# Mutations in an antibody Fv against a DUF4258 domain-containing protein

The target was a bacterial DUF4258 domain-containing protein, possibly a single domain of it: MVHRFTEHALRVLEERNILREWVELTIAEPDYEETKPDGTRHYIRSIEAYGSRYLRVVVNERSEPPKIVTVFFDRRVSRRSR

Starting Fv, with heavy chain (HC) and light chain (LC) each numbered sequentially: VH: EVQLQQSGAELVRPGASVKLSCTTSGFDITDFMIHWVKQRPEQGLEWIGRLFAIIGRAKYDPKFQGKATITVDTSSNTAYLHLSSLTSEDTAVYYCDGQYLLSPMDYWGPGTSVTVSS VL: DIVMTQSPSSLTVTTGEKVTMTCKSSQSLYLSNLNKNYLTWYQQKPGQSPKLLIYWASTRYSGVPDRFTGSGSGTDFTLSISGVQAEDLAVYYCQNTLGWGGTFGAGTKLELK

A model of the two together, with the target as the first chain:
């Protein structure tokens, strides 16, 4: 699948050493997903290779191709994610 | 379809520098990772590094740190490979390889021949 | 850094033969949750740029003949050509494609007798 990245998303990804395969895994097999009021789709997954921390991938799926708006490890996520 | 164009052959002297170009046609370079790959005569492929074009940041194989610098001018859809302090070991064809970030598919340029000769 | 080791360095064959070449990585390229191996095979014919042959270890790129088969997982990968044809004479490279870039193997050269 082709995705674009915002400049912000790539800067965070580069600064935090977020791997391509972690982003792919989170989108393909999320533990949690939600659509926010701003219309973005959020994919959330525990990354075993990084201490099972939760990665959040925020996607604008209205753009063609879809655009990854931001990516970050979200410390507020639990197994009962909203 | 993505097509990459590369600058013409270079004949340079030892100790000089050279700047090679790779231009995307029909598409915005900011959507791409641009890889640079070296191939010495009758030798294998060596990954030099890659650039995230939208942020203008590159990372390099340690073997090429200090030798290679990868930059981009997004307004002209052109990435550059700068090679410094040339020696005979730098005589090679240099390819650019464009790839969308979450895609296994890539697009190779035709290569630029660099000959370092006294 | 991940080291990619290809063998043999060259193969000399007659058209119609089956050939097999290997690629080994110093670290696993397998992501079990996606059932993907981040291993790419390229074909480079004389005087040409490399061309994508197989990605994710076993998926043929569009237009690649089905006589080309990629297999293996983790650290050990194989490219096989059933019924080699003259047009298959090339150097074949594997590449680690984990992360945002990766190293190539040294290549396997396929030649006719």
């Amino acid at each position: 699948m082709v995705h674009r990245f915002t400049e912000h998303a790539l800067r965070v990804l580069e600064e935090r050493n977020i791997l391509r395969e972690w982003v792919e895994l989170t989108i393909a097999e999320p533990d949690y997903e939600e659509t926010k009021p701003d219309g973005t789709r959020h994919y959330i997954r525990s990354i075993e290779a990084y201490g099972s921390r939760y990665l959040r991938v925020v996607v604008n799926e209205r753009s063609e191709p879809p655009k990854i708006v931001t990516v970050f490890f979200d410390r507020r996520v639990s197994r009962r994610s909203r | 379809e993505v097509q990459l164009q590369q600058s013409g052959a270079e004949l340079v002297r030892p100790g000089a520098s050279v700047k090679l170009s790779c231009t995307t046609s029909g598409f915005d370079i900011t959507d791409f990772m641009i890889h640079w790959v070296k191939q010495r005569p009758e030798q294998g492929l060596e990954w030099i590094g890659r650039l995230f074009a939208i942020i203008g940041r590159a990372k390099y194989d340690p073997k090429f740190q200090g030798k290679a610098t990868i930059t981009v001018d997004t307004s002209s859809n052109t990435a550059y490979l700068h090679l410094s302090s040339l020696t005979s070991e730098d005589t090679a064809v240099y390819y650019c390889d464009g790839q969308y970030l979450l895609s296994p598919m890539d697009y190779w340029g035709p290569g630029t021949s660099v000959t370092v000769s006294s | 850094d991940i080291v990619m080791t290809q063998s043999p360095s060259s193969l000399t064959v007659t058209t119609g033969e089956k050939v097999t070449m290997t690629c080994k990585s110093s670290q696993s390229l397998y992501l079990s949750n996606l059932n993907k191996n981040y291993l790419t095979w390229y074909q480079q014919k004389p005087g040409q740029s490399p061309k994508l042959l197989i990605y994710w270890a076993s998926t043929r790129y569009s237009g690649v003949p089905d006589r080309f088969t990629g297999s293996g997982s983790g650290t050990d990968f194989t490219l096989s050509i059933s019924g080699v044809q003259a047009e298959d004479l090339a150097v074949y490279y594997c590449q680690n494609t984990l992360g945002w870039g990766g190293t190539f193997g040294a290549g396997t050269k396929l030649e006719l007798k």

All structures and binding outcomes below were predicted by computation, and none was measured.

## 1. HC L101K

When the binder acquired HC L101K, the complex was predicted to be less stable. In CDR-H3, Leu101 lay against target Phe5 and Leu10. Lysine reached the same residues, although neighbouring HC Tyr100 lost contact with target Val2. Placing a charge on this hydrophobic surface probably cost hydration without supplying a compensating partner. The starting Fv remained the working design.

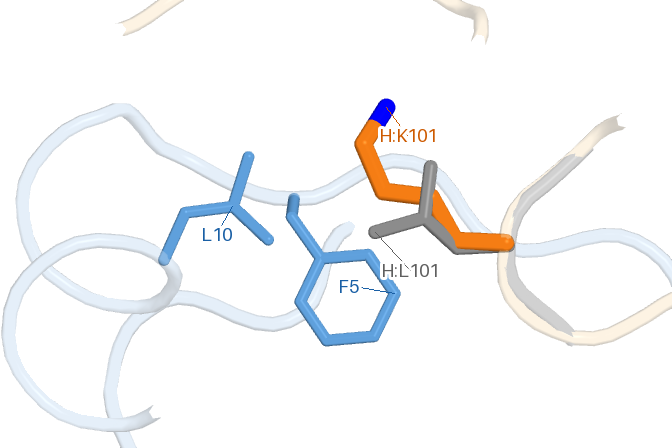
HC L101K beside target Phe5 and Leu10, with the old side chain in gray, the new one in orange and target residues in blue. These views use one predicted model apiece and draw its polar contacts as dashes; the text counts only contacts that most of the models share.

## 2. HC R57E

The HC R57E variant was predicted to bind about as strongly as the working design. Arg57, in CDR-H2, formed a salt bridge with target Glu15 but sat near the like-charged Arg11. Glutamate paired with Arg11 and instead lay near target Glu14, apparently exchanging one mixture of attraction and repulsion for another. HC Lys59 also gained contacts with target Glu14 and Asn17. The mutation was not kept.

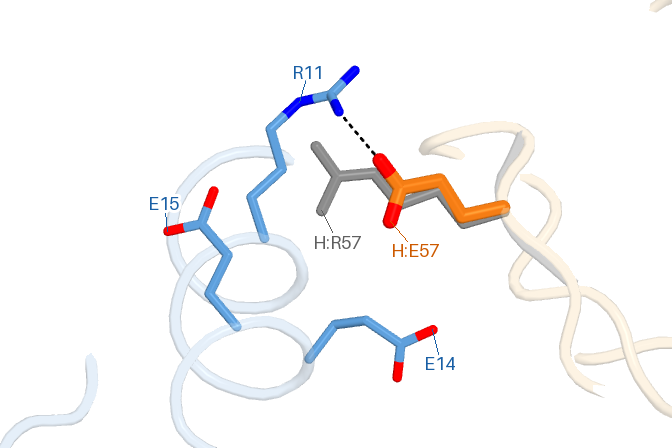
HC R57E with target Arg11, Glu14 and Glu15.

## 3. HC L102F

HC L102F, in CDR-H3, weakened predicted binding. Leucine fitted among target His3, Phe5, Arg20 and Val23; phenylalanine gave up His3 and extended to Met1 and Ile68. Although CDR-H2 gained contacts with target Glu14, LC Tyr38 lost its hydrogen bond to target Glu24, and packing on target Val2 and Arg4 lapsed. The larger ring may have been accommodated at the expense of surrounding interactions. Leucine was retained.

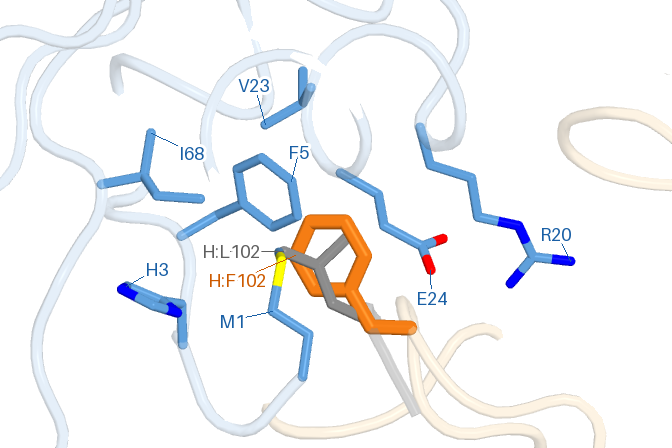
HC L102F among target Met1, His3, Phe5, Arg20, Val23 and Ile68.

## 4. HC R50A

Owing to HC R50A, the modelled interaction was severely undermined. Arg50, in CDR-H2, had formed a salt bridge with target Glu14, which alanine had neither the length nor the charge to maintain. The variant could not be placed reliably on the target, so the importance of that bridge was inferred from the original contact. Arginine was retained.

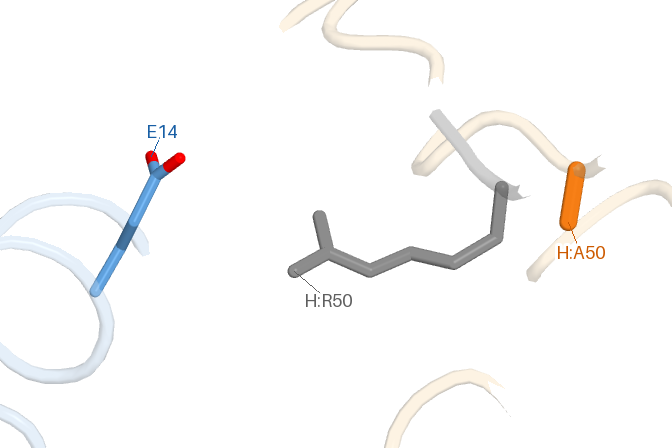
HC R50A with target Glu14.

## 5. HC L102K

With HC L102K in the binder, the complex was expected to be far less stable. No dependable binding arrangement emerged for comparison with leucine's contacts at target His3, Phe5, Arg20 and Val23. A positive charge was plausibly ill suited to a partly hydrophobic site that already contained an arginine. The working design was unchanged.

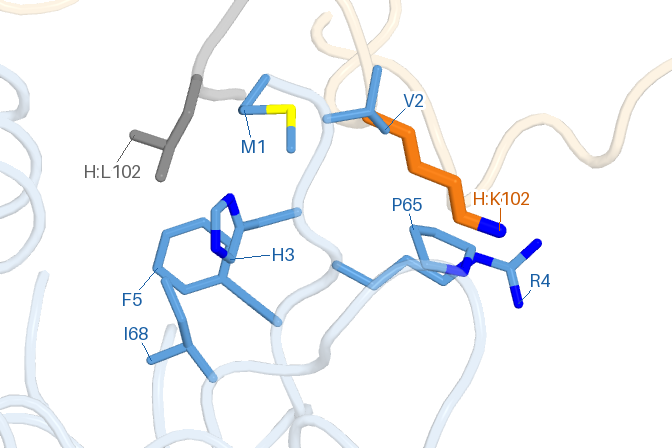
HC L102K laid onto the working design's pose, with target residues including His3, Arg4, Phe5 and Ile68.

## 6. HC L102E

The HC L102E variant was predicted to bind less strongly. Glutamate stayed against target Phe5, hydrogen-bonded to its backbone and formed a salt bridge with target Arg4. However, it abandoned leucine's contacts with target His3, Arg20 and Val23, while HC Ile54 and Ile55 each lost some packing. The new polar interactions apparently did not repay these losses, and the mutation was discarded.

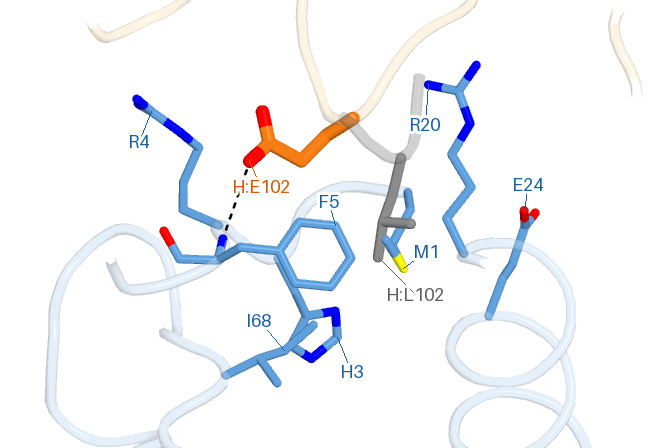
HC L102E near target His3, Arg4, Phe5 and Arg20.

## 7. HC I54L

HC I54L, in CDR-H2, strengthened predicted binding. Isoleucine had rested on the target's helical residues Glu7 and Leu10; leucine preserved these contacts and also reached Thr6. Nearby, HC Arg57 gained a salt bridge with target Glu14, although LC Tyr38 ceased packing against target Glu24. Moving the side-chain branch farther from the backbone may have let the same hydrophobic volume sit more comfortably against the helix. This variant became the working design.

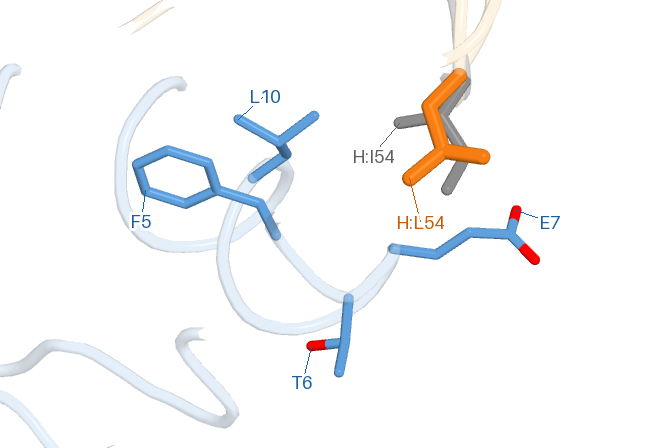
HC I54L with target Phe5, Thr6, Glu7 and Leu10.

## 8. HC I55V

As a result of HC I55V, the computed interaction was undermined. Valine touched the same target residues as this CDR-H2 isoleucine, namely Glu7, Leu10 and Arg11. Elsewhere, HC Phe52 lost contact with target Leu13, and HC Arg57 lost its bridge to target Glu14. Being one carbon smaller, valine probably filled the space less well and subtly shifted the loop. Isoleucine was retained.

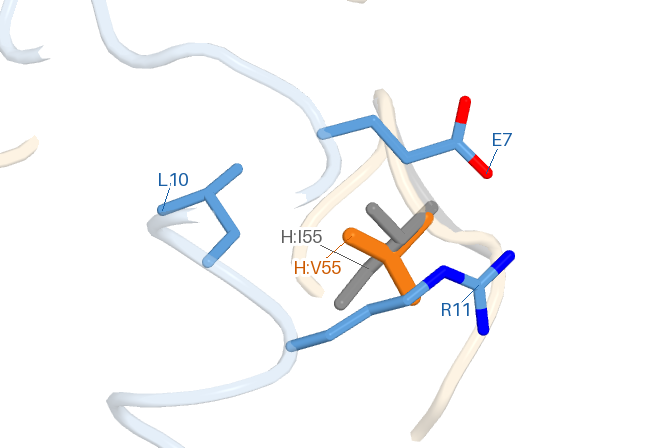
HC I55V against target Glu7, Leu10 and Arg11.

## 9. HC R57K

When the binder acquired HC R57K, the predicted complex was about as stable as before. Arginine bridged to target Glu14 while lying close to target Arg11. Lysine simply rested against Glu14, with neither the salt bridge nor the like-charge approach, so the lost attraction and relieved repulsion may have cancelled. The mutation was not carried forward.

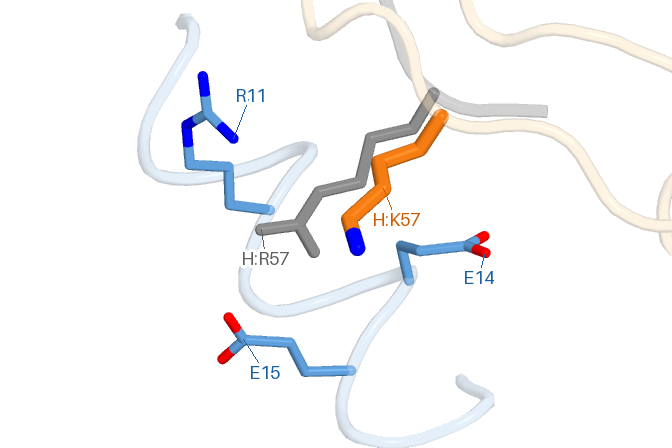
HC R57K with target Arg11, Glu14 and Glu15.

## 10. LC L31Y

The LC L31Y variant was expected to bind about as strongly as the working design. In CDR-L1, Leu31 contacted target Glu21. Tyrosine additionally reached target Leu25, and LC Asn33 gained a hydrogen bond to target Glu48. There appeared to be room for an aromatic ring, but the contacts did not explain why these additions brought no benefit. Leucine stayed.

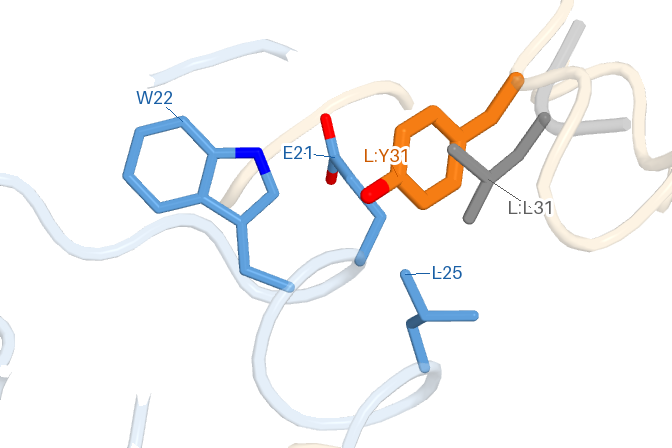
LC L31Y beside target Glu21, Trp22 and Leu25.

## 11. LC N33G

LC N33G, also in CDR-L1, strengthened modelled binding. Asparagine had leaned on target Leu25, whereas glycine only grazed target Leu25, Glu29 and Arg45. HC Leu54 also lost its contact with target Thr6, so the contacts did not account for the gain. Glycine may have relieved crowding or permitted a more favorable loop conformation. The mutation joined HC I54L in the working design.

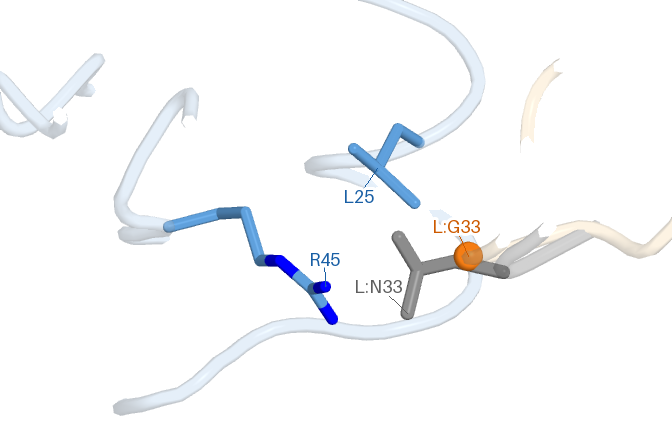
LC N33G near target Leu25 and Arg45.

## 12. HC L102D

Owing to HC L102D, the predicted interaction was weakened. Leucine's packing among target His3, Phe5, Arg20 and Val23 gave way to glancing contact with Val2, His3 and Arg20. Target Glu24 gained a salt bridge with LC Lys36 but lost its hydrogen bond to LC Tyr38. Aspartate was probably too short and polar to fill the site, and it was not kept.

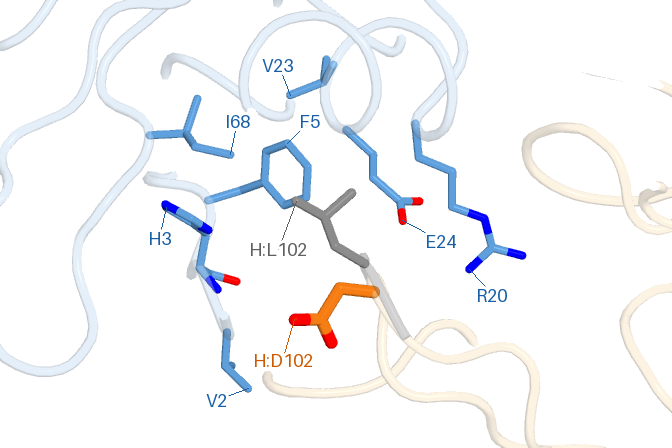
HC L102D with target Val2, His3, Phe5, Arg20 and Val23.

## 13. LC Y38H

With LC Y38H in the binder, the complex was computed to be less stable. Tyr38, in CDR-L1, lay against target Glu21 and hydrogen-bonded to target Glu24. Histidine preserved the packing but not the bond, presumably because it lacked the reach of the tyrosine hydroxyl. HC Leu102 also lost contact with target Val23, which may have added to the cost. Tyrosine was retained.

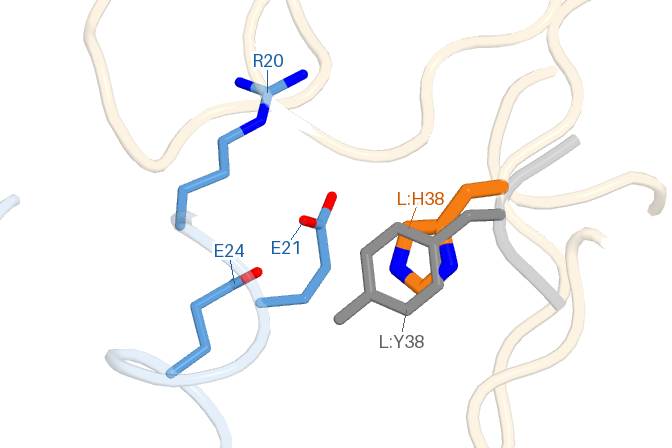
LC Y38H with target Arg20, Glu21 and Glu24.

## 14. LC S32T

The LC S32T variant was predicted to bind with about the same strength. Ser32, in CDR-L1, only brushed target Glu48, and threonine made no consistent contact with the target. An extra methyl group at this peripheral position seemed to matter little. The working design was unchanged.

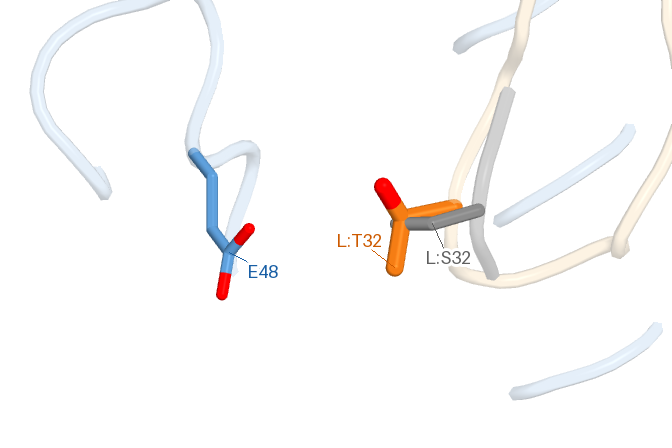
LC S32T with target Glu48.

## 15. LC L98H

LC L98H, in CDR-L3, left predicted binding essentially as it was. Leucine packed against target Glu21, whereas histidine formed a hydrogen bond with it. Glutamate offers both a nonpolar stem and a polar tip, and these ways of engaging it were apparently of similar value. The mutation was not adopted.

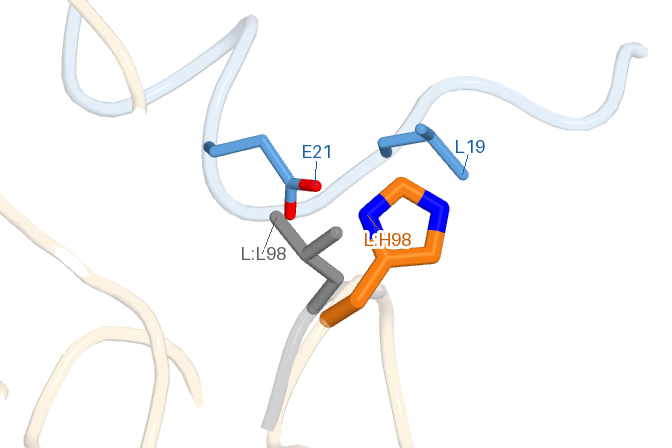
LC L98H beside target Leu19 and Glu21.

## 16. HC L102F

With HC L102F, now tested alongside HC I54L and LC N33G, the modelled interaction was again undermined. This time phenylalanine kept all of leucine's partners while adding target Met1 and Ile68. Some polar contacts formed elsewhere, but hydrogen bonds were lost between LC Tyr38 and target Glu24 and between the LC Thr97 backbone and target Arg20. Loss of the Tyr38 bond in both backgrounds suggested that the ring disturbed the adjoining LC interface. Leucine was retained.

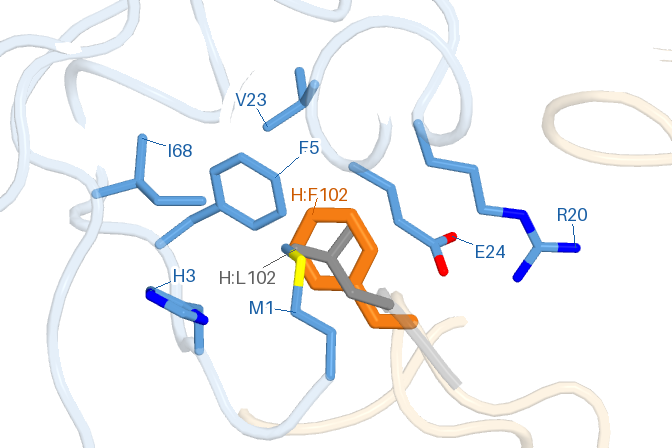
HC L102F with target Met1, His3, Phe5, Arg20, Val23, Glu24 and Ile68.

## 17. HC R57K

When the updated working design acquired HC R57K, the complex was again predicted to be about as stable. Here arginine bridged to target Glu14 and Glu15 and packed against Glu15 and the like-charged Arg11. Lysine replaced these interactions with packing on Glu14, against which HC Lys59 also settled. Relief of repulsion may once more have offset the lost bridges. Arginine stayed.

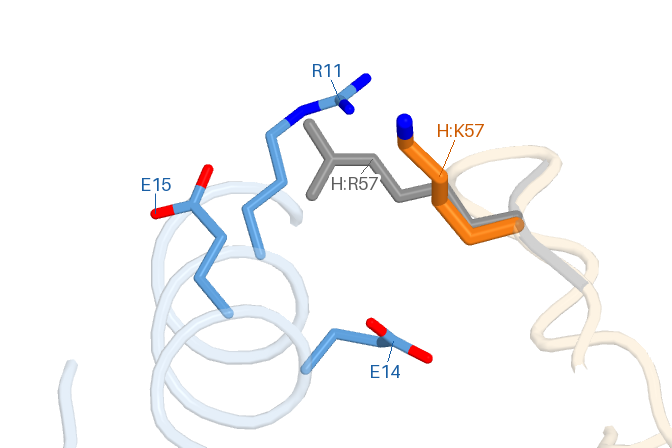
HC R57K near target Arg11, Glu14 and Glu15.

## 18. HC L102Y

The HC L102Y variant was expected to bind less strongly. Tyrosine lay along target Met1, His3, Arg4 and Phe5 and hydrogen-bonded to the backbones of Met1 and Phe5, but relinquished leucine's contacts with target Arg20 and Val23. Target Arg4 gained a hydrogen bond to HC Tyr100 while losing its salt bridge to HC Asp31. Engaging the target's N-terminus apparently did not make up for leucine's fit, and the mutation was discarded.

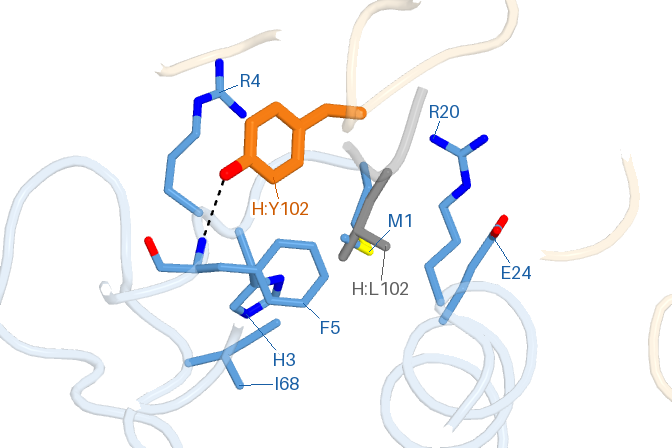
HC L102Y among target Met1, His3, Arg4, Phe5 and Arg20.

## Final design and predicted preferences of the target

The best design combined HC I54L and LC N33G and was predicted to bind far better than the starting Fv: VH: EVQLQQSGAELVRPGASVKLSCTTSGFDITDFMIHWVKQRPEQGLEWIGRLFALIGRAKYDPKFQGKATITVDTSSNTAYLHLSSLTSEDTAVYYCDGQYLLSPMDYWGPGTSVTVSS VL: DIVMTQSPSSLTVTTGEKVTMTCKSSQSLYLSGLNKNYLTWYQQKPGQSPKLLIYWASTRYSGVPDRFTGSGSGTDFTLSISGVQAEDLAVYYCQNTLGWGGTFGAGTKLELK

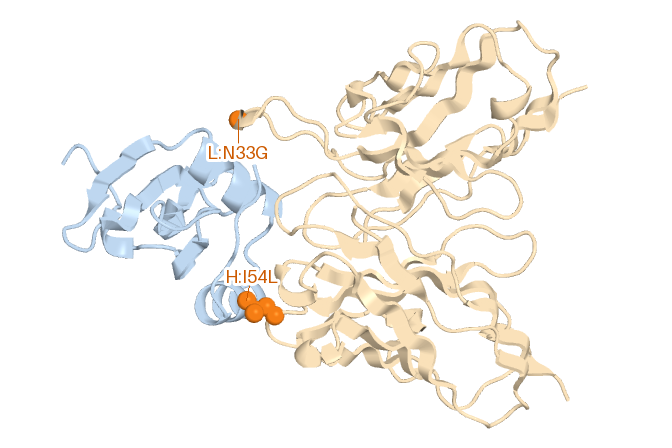
The final complex, with the target in pale blue, the binder in pale orange and the mutated positions HC Leu54 and LC Gly33 as orange spheres.

The predictions favored well-fitted aliphatic side chains on the target's hydrophobic surface. HC Leu102, among target His3, Phe5, Arg20 and Val23, outperformed every aromatic or charged replacement tried, and HC Leu101 was preferred to lysine against target Phe5 and Leu10. Along target Glu7, Leu10 and Arg11, small differences in shape mattered: leucine was favored over isoleucine at HC 54, and isoleucine over valine at HC 55.

Among polar contacts, the models favored arginine at HC 50 to pair with target Glu14, and tyrosine at LC 38 to reach target Glu24. HC Asp31, HC Phe52, LC Trp100 and the backbones of LC Thr97 and Gly99 also engaged the target, although those positions were not mutated. Glycine was preferred to asparagine at LC 33, while HC 57 and LC 31, 32 and 98 tolerated the replacements tried without benefit.

The predictions thus argued against charge at HC 101 or 102, aromatic bulk at HC 102, and shortening HC Arg50, HC Ile55 or LC Tyr38. Additional contacts alone were a poor guide to stronger predicted binding.